The target is a Knr4/Smi1-like domain-containing protein from Pseudomonas.

Target sequence: MNPGLPISEADIEGLEAQVFCKLPLDFKLLYLTYNGGLPVREFWISDDNFEPIRVDDFKSISNIGATNVNETKYIGGCYKLMQEKNVLPCQLVPFASDEAGNFICMEAGTGRIIYFAVDTFQPDIDMHLNHINAQRIMSDSFGEFIKSLVDEDDVEY

Starting binder sequence: PTVEEAEKLAKELIDKYGAEELPDILTEIAEKLDIPPAYSKHAYIIIVGLQAIYDNGREPKYKRRRAVDLVRDYIMVIAAGLNS

All structures and changes in binding described here are computed, and none has been checked by experiment.

We begin by changing the binder's tyrosine 44 to tryptophan, in helix 3. Predicted binding is weaker. The tyrosine rests against the target's Lys85 and Val87, but the variant cannot be placed reliably, so contacts don't explain the loss. The starting design remains the current lead.

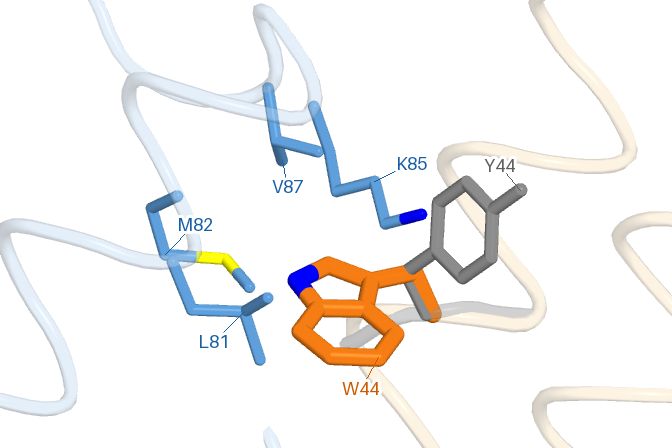
Tyrosine 44 to tryptophan, laid onto the earlier pose, with the old side chain gray, the new one orange, and target Leu81, Met82, Lys85 and Val87 blue. Only one of the repeated predictions is pictured each time, with dashes for its possible hydrogen bonds; the text goes by what most predictions agree on, which may be fewer bonds.

The next candidate changes isoleucine 45 to serine, also in helix 3, and comes out ahead in the prediction. Isoleucine touches the target's Val87, Gly101, Phe103 and Val118. Serine keeps only Phe103 and Val118, while the binder's Val48 gains contact with target Met82. A smaller side chain may let the helix settle better against this largely hydrophobic patch. Ser45 carries forward.

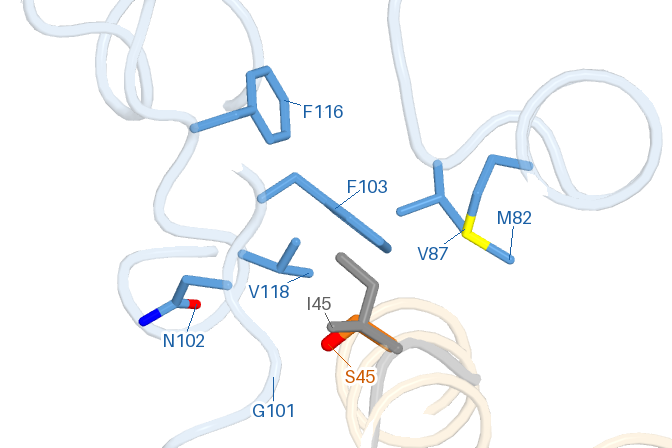
Isoleucine 45 to serine, with target Met82, Val87, Phe103 and Val118.

Now take tyrosine 44 to glutamine with arginine 66 to histidine, in helix 4. Predicted binding is greatly reduced. In the current lead, Tyr44 lies against target Lys85 and Val87, and Arg66 forms a salt bridge with target Glu99. Giving up an aromatic ring and a dependable positive charge could be costly, but the variant has no trustworthy pose to confirm either idea. We keep neither edit.

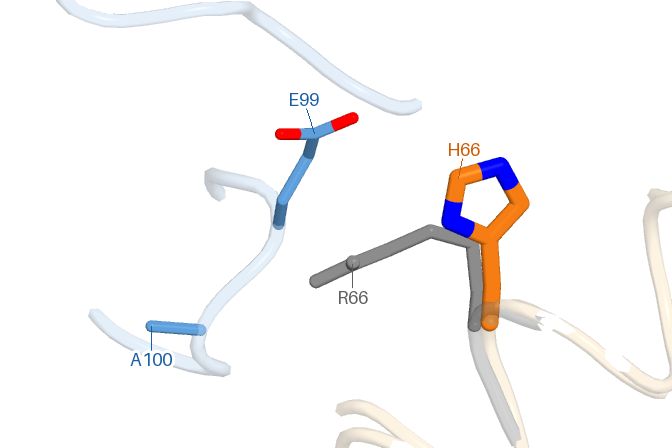
Arginine 66 to histidine, laid onto the earlier pose beside target Glu99 and Ala100.

Proline 23 to isoleucine, in helix 2, comes paired with lysine 41 to alanine, in helix 3. The predicted effect is positive. Position 23 has no lasting contact with the target either way. Lys41 hydrogen-bonds to the backbone of target Lys85 and touches Asn86, Val87, Phe121 and Met127; alanine retains just Val87 and Phe121. The binder's Pro37 now reaches target Met127, although other contacts go, including the salt bridge from binder Glu31 to target Lys85. Alanine may avoid burying a charge among nonpolar groups, or isoleucine may help the fold. Both edits join the current lead.

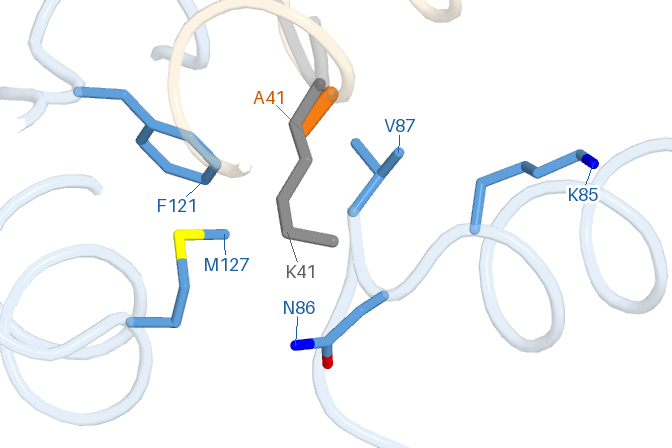
Lysine 41 to alanine, with target Lys85, Asn86, Val87, Phe121 and Met127.

What about tyrosine 39 to phenylalanine and tyrosine 44 to phenylalanine, both in helix 3? Predicted binding is essentially unchanged. The rings still meet target Pro123 and Lys85, respectively, which suggests that the hydroxyls contribute little. Binder Glu31 regains its salt bridge without any net benefit, and the current lead stands.

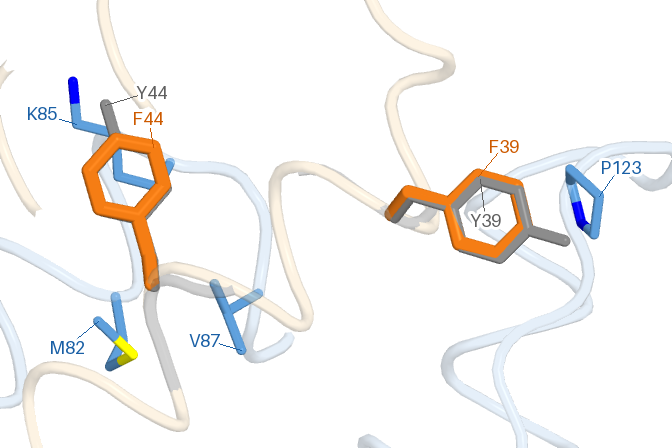
Tyrosines 39 and 44 to phenylalanine, with target Lys85, Val87 and Pro123.

Next come tyrosine 44 to tryptophan and asparagine 56 to serine, in the loop after helix 3. Predicted binding is stronger. Tryptophan's broader ring covers target Leu81 as well as Lys85. Serine gives up asparagine's contact with target Leu38 and only grazes Asp57. Binder Glu31, Arg58 and Arg65 gain salt bridges to target Lys85, Asp57 and Glu99, respectively, while hydrogen bonds to target Asp56 disappear. Tryptophan alone was unfavorable in the starting design, so either its surroundings now suit it or the serine supplies the gain. We carry both forward.

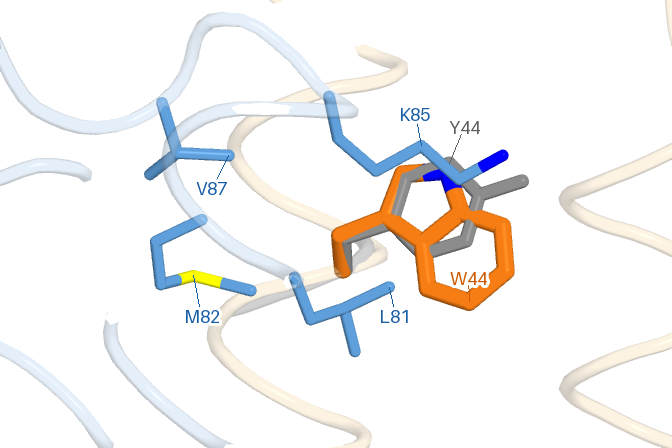
Tyrosine 44 to tryptophan, with target Leu81, Met82, Lys85 and Val87.

Changing arginine 65 to asparagine, in helix 4, leaves predicted binding about the same. Arginine pairs with target Glu99 but also sits near the target's positive Arg54, whereas asparagine makes no consistent contact. The lost attraction and the relieved repulsion may cancel. Arg65 stays.

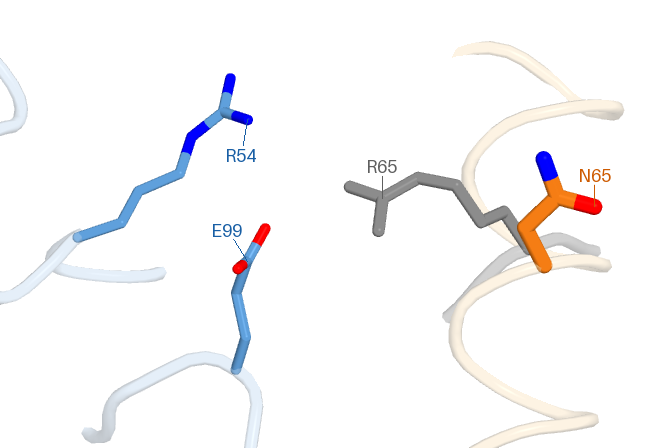
Arginine 65 to asparagine, with target Arg54 and Glu99.

Another candidate combines proline 37 to tryptophan, early in helix 3, with serine 56 to asparagine. It scores far below the current lead in the prediction. Proline touches only target Met127, while tryptophan adds Phe121 and Asn130. Asn56 recovers target Leu38, and hydrogen bonds to target Asp56 return, but binder Arg58 and Arg66 lose salt bridges to target Asp57 and Asp56. The bulky ring may fit poorly, or the loop may shift unfavorably; we cannot separate the two. Both edits are dropped.

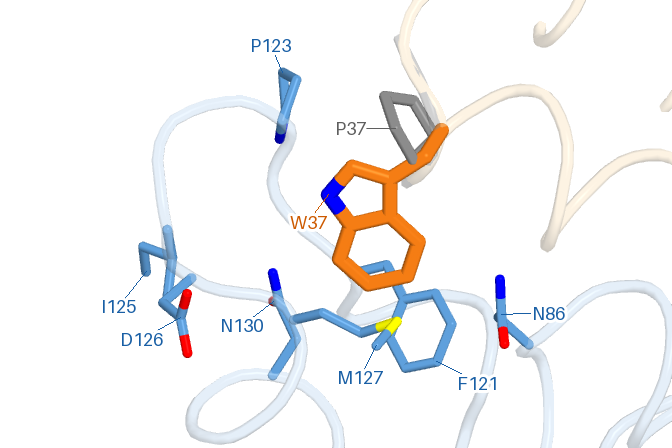
Proline 37 to tryptophan, with target Phe121, Met127 and Asn130.

Now consider arginine 58 to glutamate, in the loop between helices 3 and 4. Predicted binding is improved. Arginine forms salt bridges with the target's Glu42, Asp56 and Asp57, though it lies near Arg54. Glutamate loses those bridges and sits near the like-charged Asp57, and binder Arg65 loses its bridge to target Glu99. Relief from target Arg54 might help, but the contacts do not really explain this result. Glu58 enters the current lead.

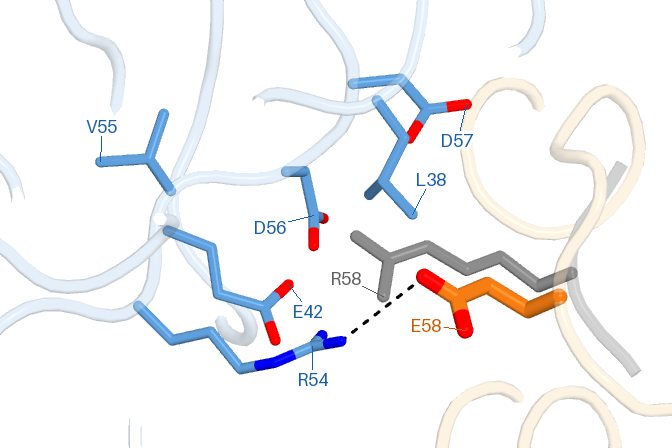
Arginine 58 to glutamate, with target Glu42, Arg54, Asp56 and Asp57.

Late in helix 3, we have glutamine 51 to arginine and aspartate 55 to leucine. The predicted effect is neutral. Position 51 still only brushes target Thr72, and position 55 still leans on target Lys73, so the aspartate's charge seems dispensable, at least in this pairing. Neither edit is retained.

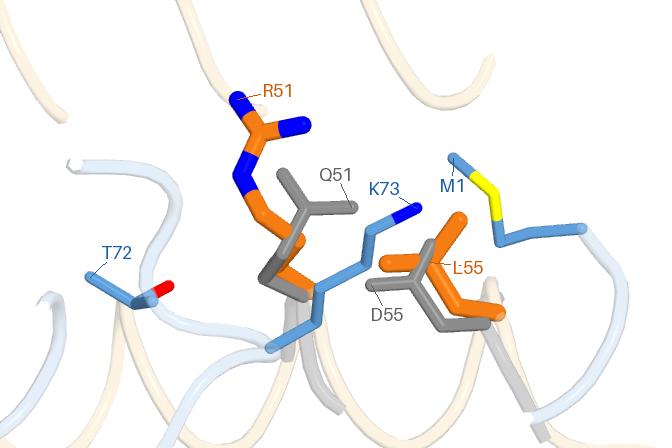
Glutamine 51 to arginine and aspartate 55 to leucine, with target Thr72 and Lys73.

Near the other end of that helix, take alanine 38 to glycine and alanine 41 to valine. Predicted binding is much weaker. Ala38 nestles against target Phe121, Gln122 and Pro123, whereas glycine hardly reaches Phe121. Valine meets the same target residues as Ala41, Val87 and Phe121, and binder Arg66 loses its hydrogen bond to the backbone of target Glu99. Both replacements favor a helix less than alanine does, which may compound the loss of the methyl group at 38. The alanines stay.

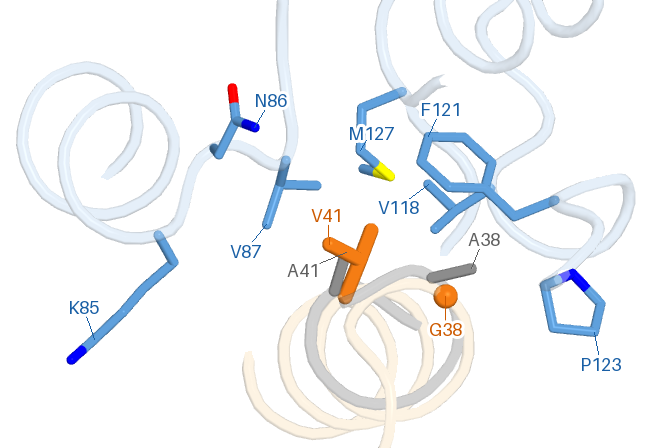
Alanine 38 to glycine and alanine 41 to valine, with target Val87, Phe121 and Pro123.

In helix 4, arginine 66 to valine with alanine 67 to phenylalanine comes out about level in the prediction. Valine still touches target Glu99 but loses arginine's hydrogen bond to that residue's backbone and its salt bridge to target Asp56. New contacts from binder Gly57 to target Asp57 and binder Tyr62 to target Glu99 may compensate. Neither residue at 67 engages the target steadily. The current lead holds.

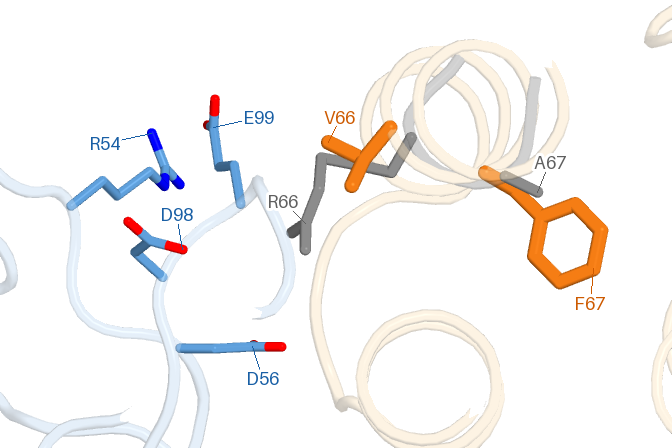
Arginine 66 to valine and alanine 67 to phenylalanine, with target Asp56 and Glu99.

Back in helix 3, we pair histidine 42 to tyrosine with tryptophan 44 to tyrosine. The predicted effect is negative. Tyr42 adds target Val118 to histidine's contact with Asp119, while Tyr44 keeps target Lys85 but loses Leu81. Binder Ala38 also parts from target Pro123. Less coverage at 44 or extra bulk at 42 could be responsible, and we keep neither.

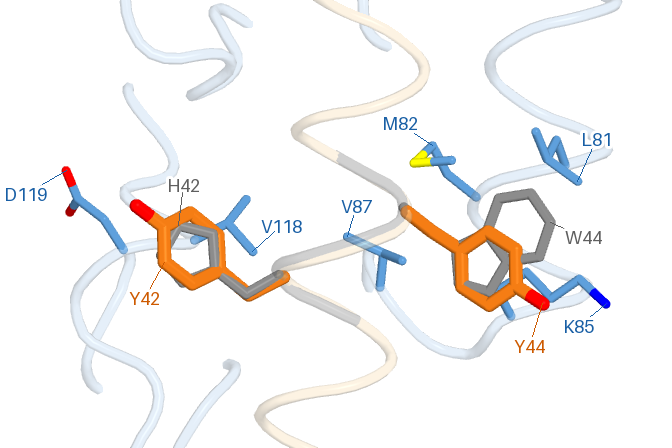
Histidine 42 and tryptophan 44 to tyrosine, with target Leu81, Lys85, Val118 and Asp119.

The candidate with tyrosine 39 to glutamine and serine 45 to valine comes out behind in the prediction. Glutamine preserves the contact with target Pro123. Valine reaches target Val87 and Gly101, as isoleucine did, while binder Trp44 loses target Leu81 and binder Val48 loses target Met82. This fits the idea that bulk at 45 holds its neighbors away, although the glutamine may share the blame. Tyr39 and Ser45 remain.

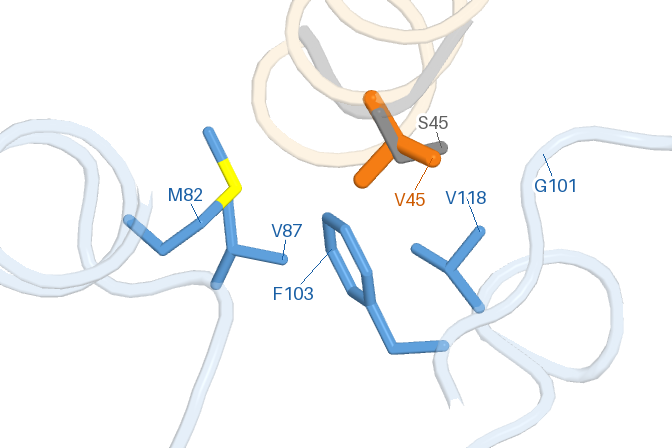
Serine 45 to valine, with target Met82, Val87, Gly101, Phe103 and Val118.

Now take arginine 66 to valine with tyrosine 74 to phenylalanine, both in helix 4. Predicted binding hardly moves. Valine again stays against target Glu99 without arginine's polar bonds, and binder Gly57 and Tyr62 gain the same contacts as before. Position 74 has no persistent target contact with either ring. We leave both edits out.

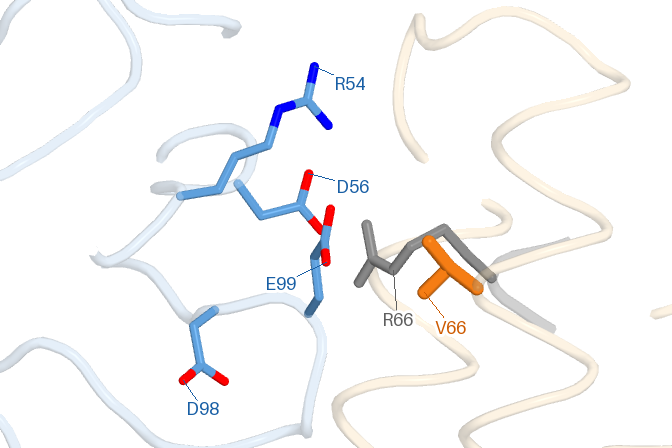
Arginine 66 to valine, with target Arg54, Asp56, Asp98 and Glu99.

The best design overall carries Ile23, Ala41, Trp44, Ser45, Ser56 and Glu58. Its predicted binding is far stronger than the starting design's, and its interface is modelled with confidence.

Final binder sequence: PTVEEAEKLAKELIDKYGAEELIDILTEIAEKLDIPPAYSAHAWSIIVGLQAIYDSGEEPKYKRRRAVDLVRDYIMVIAAGLNS

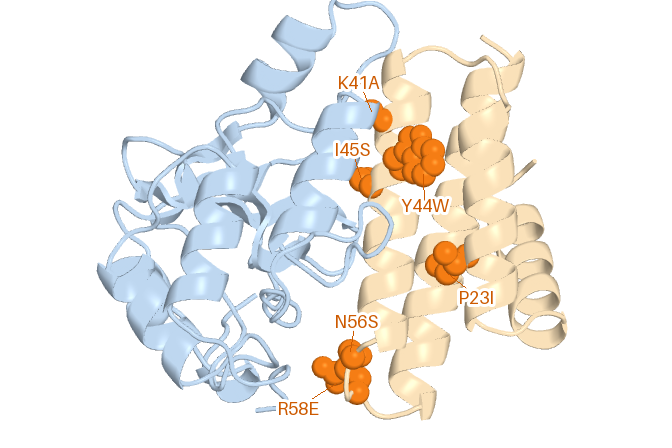
The whole final complex, with the target pale blue, the binder pale orange, and side chains that differ from the start as orange spheres.

So what does this target want? The predictions favor an interface built on the binder's helix 3, with small side chains at its heart: Ala38 against target Phe121 through Pro123, Ala41 against target Val87 and Phe121, and Ser45 against target Phe103 and Val118. Around them, Val48 supplies a nonpolar contact to target Met82, and an aromatic ring at 44 covers target Lys85, with tryptophan also reaching Leu81 in the later designs. Of these preferences, only the gain from Ser45 is isolated by a single edit.

Helix 4 adds Tyr62, Arg66 and Leu70 around the target's Glu99 and Ala100, but individual salt bridges appear negotiable: valine is tolerated at 66, and glutamate is favored over arginine at loop position 58. The predictions argue against larger, branched side chains at 45 and, on the evidence of paired edits, against tryptophan at 37 with asparagine at 56, glycine at 38 with valine at 41, and glutamine at 44 with histidine at 66.